The target was a STAS domain-containing protein from Haloechinothrix.

Target sequence: MRPDTIDLSLDHPTQDVAVVTAAGVVDAATVGRLDELLAPRLSCAVSMVVLDVSRVHFLGITAVQSILAASRRMRARGGRFCLVGHPHCVERALRAANFAGQVERYSTVDEALDSHTGMLAGR

Starting nanobody, numbered sequentially along the chain: EVQLVESGGGLVQTGDSLRLSCAASGSNINIDVAAWFRQAPGKQRELVARVYNGYSTKYADFAKVRFTISRDTAKQTVYLQMSSLRPEDTAVYYCAVLVSTTWYWGQGTQVTVSS

Modelled complex:
Amino acid sequence: MRPDTIDLSLDHPTQDVAVVTAAGVVDAATVGRLDELLAPRLSCAVSMVVLDVSRVHFLGITAVQSILAASRRMRARGGRFCLVGHPHCVERALRAANFAGQVERYSTVDEALDSHTGMLAGR
Amino acid sequence: EVQLVESGGGLVQTGDSLRLSCAASGSNINIDVAAWFRQAPGKQRELVARVYNGYSTKYADFAKVRFTISRDTAKQTVYLQMSSLRPEDTAVYYCAVLVSTTWYWGQGTQVTVSS
């Protein structure tokens, strides 16, 4: 039996934000586990979902389509969906899928969080 | 409605340590983010440190080694431990917290560091 090639974790940095971290391979065989972890957060409870793909080594076309669908579901209910990280494999997959402008992007989770909570250097 | 009361400021000498406290008053407050800012005379207010509860902490470059932000959730109090203080740390220090999407600010406490 092949071992699972995706590692997932969930954090709530605030009551209003969920951060899902994915590492390894996100493809047709593994994306179902990502979808299961995301689904409760896409329905209610939080106004922002962050998907951190900084440690993803492969992103397949099925996974790109699932991420785009998750983004659309959050936006449809007035929330935000943010993708964090710029690994080469992710950038190539997103470009191939004509993903530009369809998902809000940040380089780090901290940047995404600060943009949402209104963290200001001054008033 | 949340009110913040800052304390612990004062006049100290270069090299001293000082602990600032920020007590949140109000029933059963859940603080999602705690932060300290400072404003020196003639300068814009700047972030010193902030913490997302149980997740991540960020410090300004000047504070990374010398300052520590922390929380006591039982007392609903936010702290800033400052060590190796320098004259350039002289400023009014402000506490800020995020509770249920609203930012609340303290009145500020003066820290003055003499040579």
């Amino acid at each position: 039996m092949r071992p699972d090639t995706i590692d997932l974790s969930l954090d709530h940095p605030t009551q209003d934000v969920a951060v899902v971290t994915a590492a390894g391979v996100v493809d047709a065989a593994t994306v179902g586990r990502l979808d299961e972890l995301l689904a409760p957060r896409l329905s209610c409870a939080v106004s922002m979902v962050v998907l951190d793909v900084s440690r993803v080594h492969f992103l397949g076309i099925t996974a790109v389509q699932s991420i785009l669908a998750a983004s659309r579901r959050m936006r449809a209910r007035g929330g935000r969906f943010c993708l964090v990280g710029h690994p080469h494999c992710v950038e190539r997959a997103l470009r191939a899928a004509n993903f530009a402008g369809q998902v809000e992007r940040y380089s780090t989770v901290d940047e995404a969080l600060d943009s949402h909570t209104g963290m200001l250097a001054g008033r | 409605e949340v009110q913040l009361v800052e304390s612990g400021g004062g006049l100290v000498q270069t090299g001293d340590s000082l602990r600032l406290s920020c007590a949140a008053s109000g029933s059963n407050i859940n603080i999602d983010v705690a932060a300290w800012f400072r404003q020196a005379p003639g300068k814009q207010r700047e972030l010193v440190a902030r913490v997302y509860n149980g997740y991540s902490t960020k410090y300004a470059d000047f504070a990374k080694v010398r300052f520590t932000i922390s929380r006591d959730t039982a007392k609903q109090t936010v702290y800033l431990q400052m060590s190796s203080l320098r004259p350039e740390d002289t400023a009014v220090y402000y506490c800020a917290v995020l509770v249920s999407t609203t930012w609340y600010w303290g009145q500020g406490t003066q820290v003055t560091v003499s040579s």

All structures and binding outcomes here are computer predictions, not measurements.

The first mutant put proline in place of Arg50, phenylalanine in place of Tyr52 and asparagine in place of Ser56, all in the binder's CDR2. It gave a large predicted loss against the starting design, which remained the reference. Arg50 had formed salt bridges with target Asp110 and Asp114, Tyr52 had hydrogen-bonded to target Leu113, Asp114 and Thr117, and Ser56 to target Asp110. Disrupting this polar network probably explained the loss, though the mutant could not be placed reliably on the target.

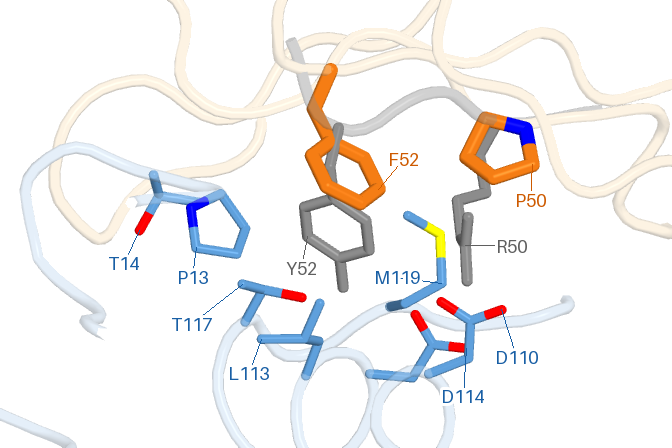
Phenylalanine in place of Tyr52 and proline in place of Arg50, overlaid on the earlier pose, with old side chains gray, new ones orange and target residues, including Asp110 and Asp114, blue. The close-ups each come from a single predicted structure, whose polar contacts are dashed; the discussion ignores those that don't recur across predictions.

Tryptophan in place of Ala35 in CDR1, together with proline in place of Tyr52, also brought a large predicted loss. No dependable pose emerged. Ala35 had rested against target Met119, where tryptophan may have been too bulky, and proline could not supply the tyrosine's ring or hydroxyl. Either edit could have been responsible.

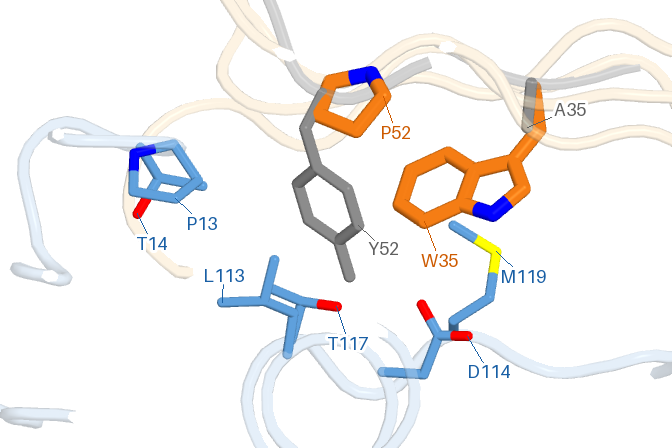
Proline in place of Tyr52 and tryptophan in place of Ala35, overlaid on the earlier pose near target Asp114, Thr117 and Met119.

With phenylalanine in place of Asn53 in CDR2, there was a predicted gain, and this mutant became the reference. The asparagine had only grazed target Pro13, and the phenylalanine made no consistent contact with the target, so the contacts did not explain the improvement.

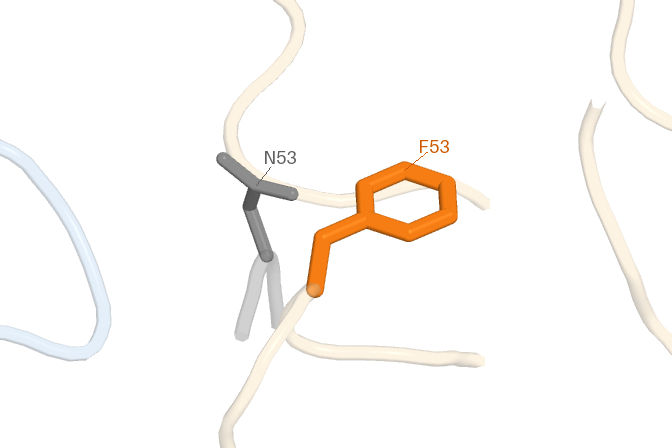
Phenylalanine in place of the binder's Asn53.

Arginine in place of Asn30 in CDR1 left predicted binding about level and was not kept. The longer side chain lay against target Gln15, which asparagine had scarcely reached, but that extra contact apparently added little.

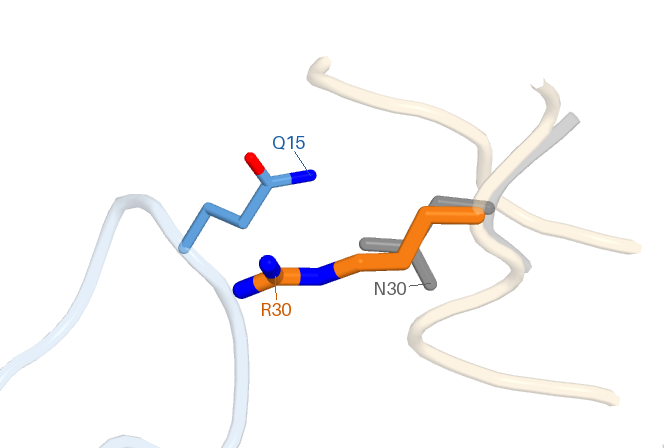
Arginine in place of Asn30, beside target Gln15.

The next mutant combined tryptophan in place of Tyr55 in CDR2 with histidine in place of both Thr101 and Trp103 in CDR3. A predicted gain made it the reference. Trp55 kept the tyrosine's contacts with target Asp11, Pro13, Val109 and Leu113, reached Val19 as well, and hydrogen-bonded to Asp110. An indole plausibly suited this patch, offering a broad nonpolar face and an NH for the neighbouring acid.

His103 retained the hydrogen bond to the target's Thr117 backbone, added one to the Arg123 backbone, and lay against Gly118 and Arg123 instead of Met119. His101 only brushed target Asp16 and Ser47. Elsewhere, binder Val33 settled against target Thr14 and Met119, while binder Asp32 and Ala35 lost contacts. The gain could not be assigned to any one edit.

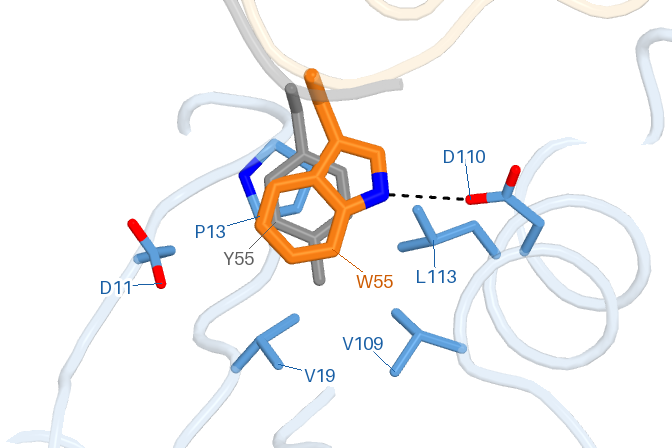
Tryptophan in place of Tyr55, among target Asp11, Pro13, Val19, Val109, Asp110 and Leu113.

Phenylalanine in place of Asp32, leucine in place of Tyr52 and methionine in place of Leu98, one edit in each CDR, produced a large predicted loss. The pose was too uncertain to read. In the reference, Asp32 had hardly met target Gln15, and Leu98 had leaned on target Thr117. Tyr52 had the most to lose, since leucine has no side-chain hydrogen bonding, but its part was not isolated.

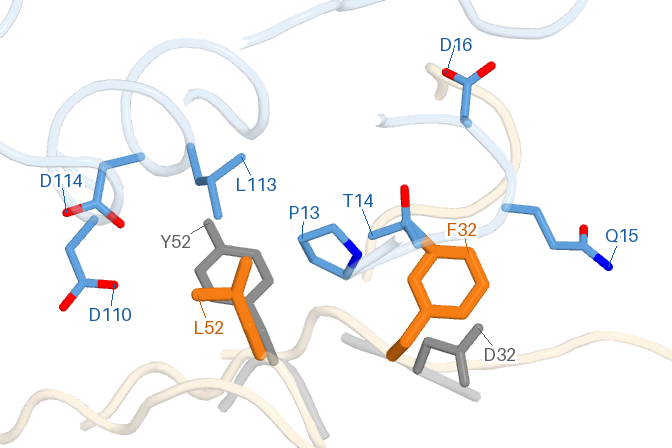
Leucine in place of Tyr52 and phenylalanine in place of Asp32, with target Thr14, Gln15, Leu113 and Asp114.

Lysine in place of His101 made no appreciable difference to the prediction, so histidine stayed. Both side chains merely skimmed target Asp16 and Ser47, and the added positive charge found no salt bridge with the nearby acid.

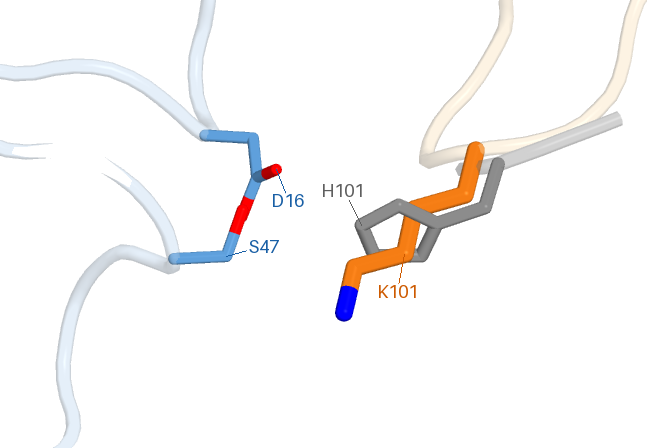
Lysine in place of His101, near target Asp16 and Ser47.

A single edit, glutamine in place of Arg50, caused a large predicted loss. Arginine had paired with target Asp110 and Asp114 while lying against Met119 and Leu120. Glutamine managed only a hydrogen bond to Asp114 and contact with Leu120. Binder Lys58 picked up a salt bridge to target Asp114 without making up the difference, which suggested that these acids on the target's helix were best served by a long, positive side chain at position 50.

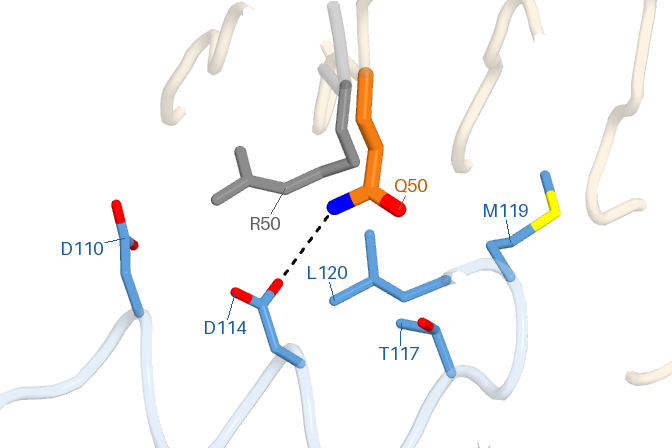
Glutamine in place of Arg50, with target Asp110, Asp114, Met119 and Leu120.

Aspartate in place of Tyr52 was then paired with glutamate in place of Ser56, and the predicted loss was large. There was no trustworthy pose to inspect. The edits removed the ring that had covered target Leu113 and Thr117 and put negative charges where the binder had hydrogen-bonded to target Asp110 and Asp114, so repulsion probably added to the damage.

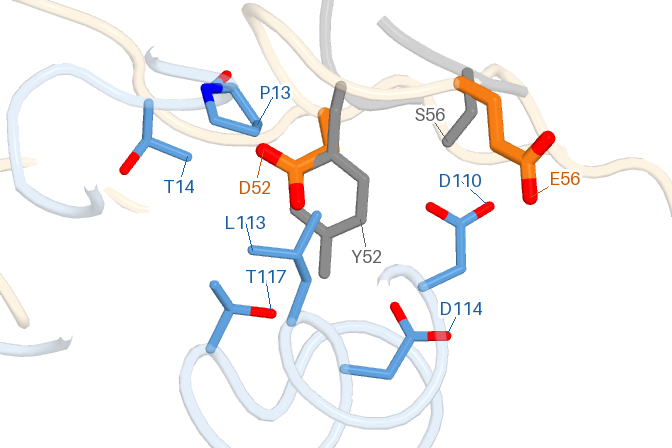
Aspartate in place of Tyr52 and glutamate in place of Ser56, overlaid on the earlier pose near target Asp110, Leu113 and Asp114.

Putting arginine in place of Trp55 led to a predicted loss. Arginine formed a salt bridge with target Asp11 and still touched Pro13 and Val109, but it gave up Val19, Leu113 and the hydrogen bond to Asp110. Covering this largely nonpolar patch seemed to matter more than pairing with a charge at its edge.

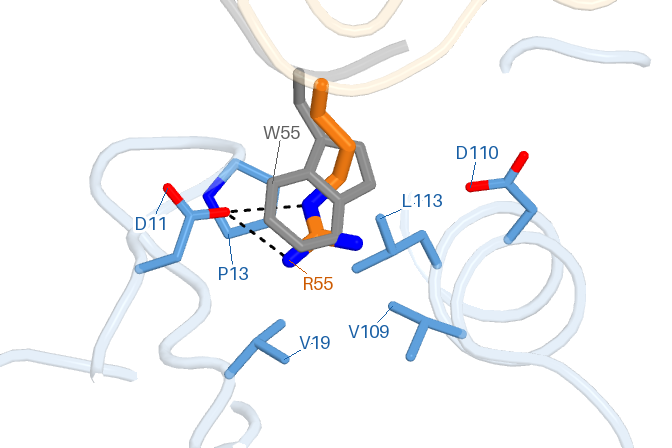
Arginine in place of Trp55, among target Asp11, Pro13, Val19, Val109 and Leu113.

Another mutant carried serine in place of Asp32, tyrosine in place of Trp55 and tryptophan in place of His103, the latter two restoring starting residues. The result was a predicted loss. Tyr55 covered the same target residues as tryptophan but lacked the hydrogen bond to Asp110. Trp103 returned to target Met119 and let go of Gly118 and Arg123, while Ser32 made only glancing contact. The missing hydrogen bonds offered a reasonable explanation, though the edits were not separated.

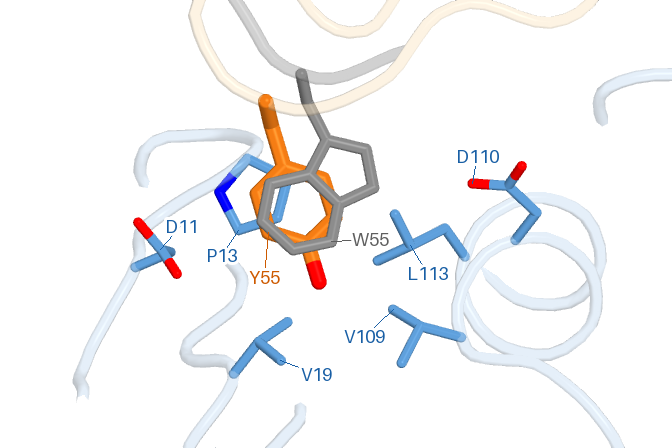
Tyrosine in place of Trp55, with target Pro13, Val19, Val109 and Asp110.

Arginine in place of Asn30, asparagine in place of Phe53 and threonine in place of His101 together gave a predicted loss. Arg30 again met target Gln15, while Asn53 and Thr101 lightly touched target Pro13 and Asp16, respectively. Since the arginine had been neutral alone and Phe53 had helped alone, removing the phenylalanine was the likeliest cause, perhaps through an effect on the loop's shape.

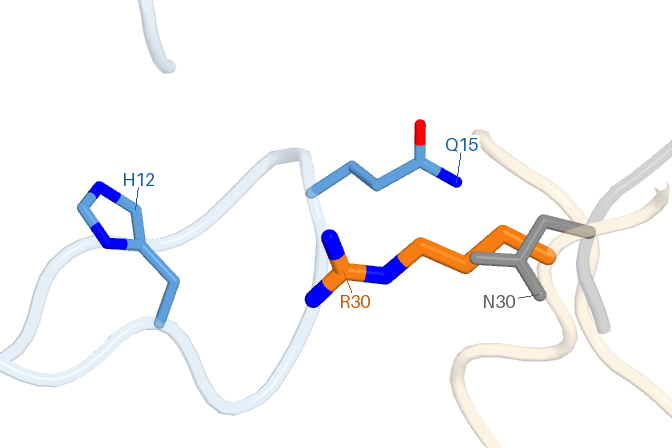
Arginine in place of Asn30, near target His12 and Gln15.

For aspartate in place of Ala96, at the base of CDR3, the predicted loss was large. Alanine had been just within reach of target Met119, and the mutant had no convincing pose. A charge in this probably sheltered, nonpolar spot would be costly to strip of water and might also disturb the nanobody's own packing.

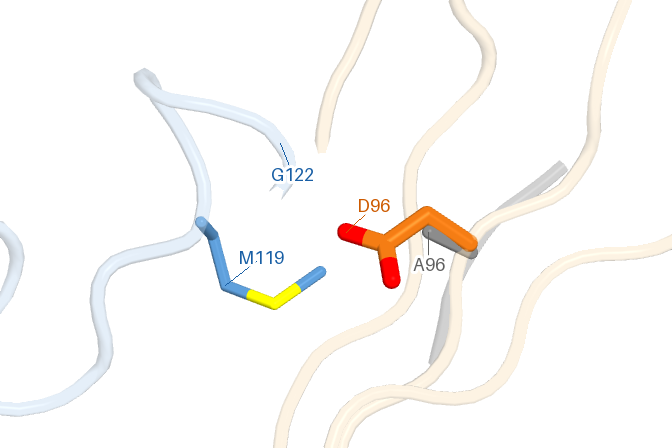
Aspartate in place of Ala96, overlaid on the earlier pose beside target Met119 and Gly122.

Leucine in place of Ala34 in CDR1 was predicted to be roughly neutral and was not carried forward. Despite its size, leucine touched target Met119 as faintly as alanine had. Binder Asn30 and Asp32 gained contacts around target Thr14 and Gln15, with no evident benefit.

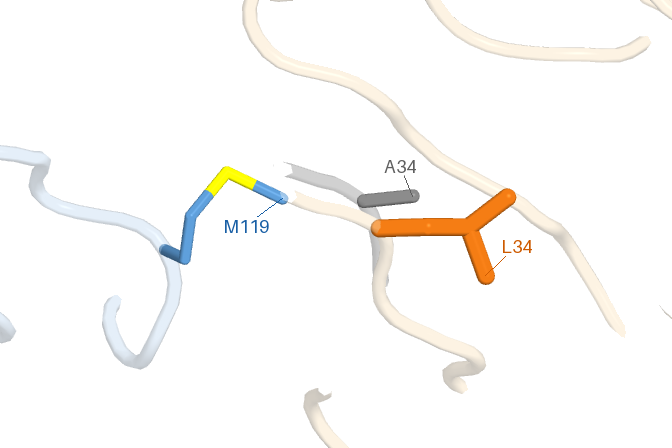
Leucine in place of Ala34, near target Met119.

Arginine in place of Gly54 in CDR2, along with isoleucine in place of Ala96, yielded a predicted gain, and both edits entered the reference. Where glycine had made no lasting contact, Arg54 hydrogen-bonded to the backbone of target His12. Ile96 turned alanine's marginal touch on target Met119 into proper packing, a natural match between nonpolar side chains that fitted with the poor showing of aspartate there. Either edit, or both, could have supplied the gain.

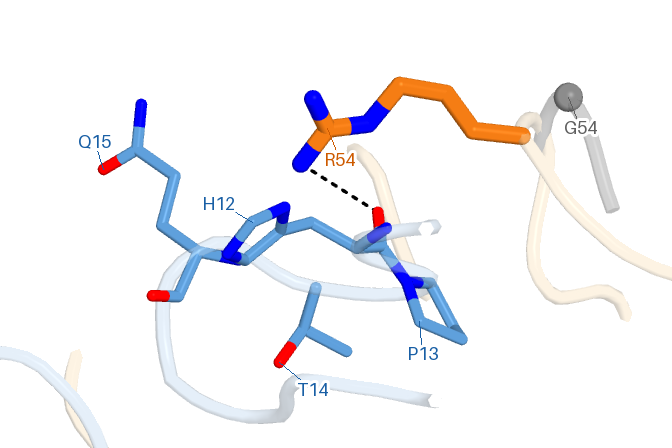
Arginine in place of Gly54, beside target His12, Pro13, Thr14 and Gln15.

A mutant with arginine in place of Asn30, tyrosine in place of Trp55 and isoleucine in place of Leu98 showed a large predicted loss. Arg30 reached target Gln15, and Ile98 touched target Met119 as well as Thr117. However, Tyr55 lost target Val19 and the bond to Asp110, and the binder's framework Phe37 came away from target Leu120 and Gly122. Losing tryptophan probably contributed, though the differently branched isoleucine may also have shifted the fit.

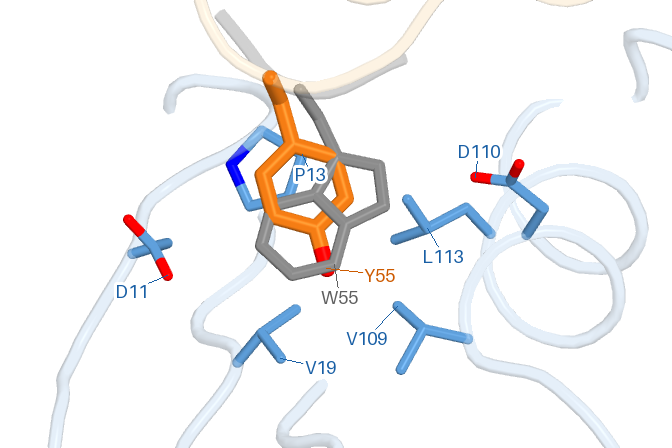
Tyrosine in place of Trp55, among target Asp11, Val19, Asp110 and Leu113.

Asparagine in place of Val33 in CDR1 was enough by itself for a large predicted loss. Valine had nestled against both Thr14 and Met119, linking separate stretches of the target. The mutant's position could not be settled, but a polar amide presumably made a poor substitute for a compact hydrophobic group there.

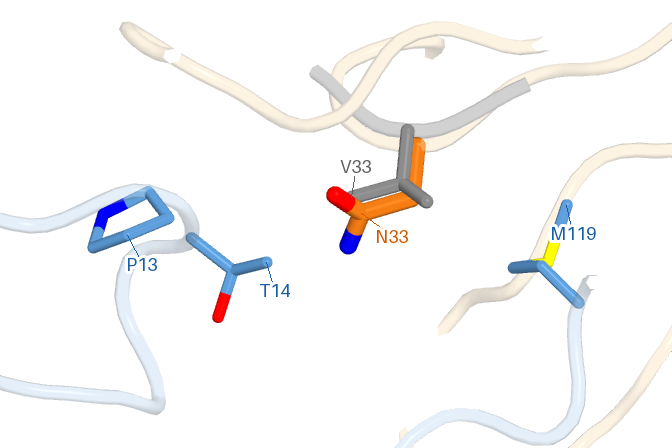
Asparagine in place of Val33, overlaid on the earlier pose with target Pro13, Thr14 and Met119.

Tyrosine in place of Trp55, this time with proline in place of His103, resulted in a large predicted loss. Tyr55 again lacked target Val19 and the bond to Asp110. Pro103 kept only the contact with target Met119, which histidine also made in this reference, and lost the hydrogen bonds to the Thr117 and Arg123 backbones. Proline may have distorted the end of CDR3 too, but the effects of the edits could not be disentangled.

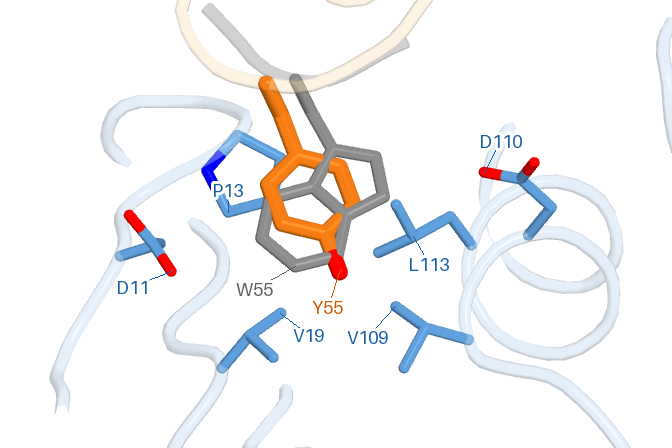
Tyrosine in place of Trp55, beside target Val19, Val109, Asp110 and Leu113.

The best design overall was therefore the reference carrying Phe53, Arg54, Trp55, Ile96, His101 and His103. It showed a large predicted gain over the start, with a confidently modelled interface.

Final sequence: EVQLVESGGGLVQTGDSLRLSCAASGSNINIDVAAWFRQAPGKQRELVARVYFRWSTKYADFAKVRFTISRDTAKQTVYLQMSSLRPEDTAVYYCIVLVSHTHYWGQGTQVTVSS

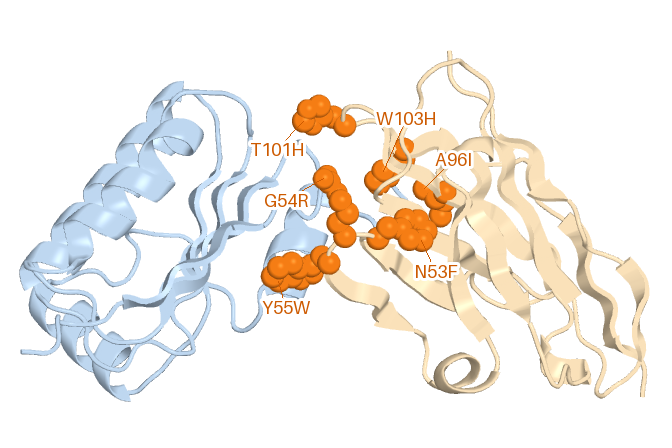
The whole final complex, with the target pale blue, the binder pale orange and side chains that differ from the start as orange spheres.

For this target, the predictions favored a CDR2 matched to the helix bearing Asp110 and Asp114. On the binder, that meant arginine at 50 to pair with both acids, tyrosine at 52 to pack and hydrogen-bond along the helix, and tryptophan at 55 to cover target Pro13, Val19, Val109 and Leu113. Binder Ser56 added a hydrogen bond to target Asp110. Around target Met119, they favored nonpolar binder residues, most clearly Val33 and possibly Ile96, with the binder's His103 bonding to the backbone of the target's tail. Binder Phe53 helped for reasons the contacts did not show, and Arg54 offered a backbone hydrogen bond. The evidence was firmest for positions 33, 50, 53 and 55, where single edits supported the choice.

The changes to avoid, by these predictions, were removing the charge at binder position 50, putting asparagine at 33 or aspartate at 96, and replacing Tyr52, Trp55 or His103, although Tyr52 and His103 were only ever replaced alongside other edits. Single edits at 30, 34 and 101 made little difference to predicted binding.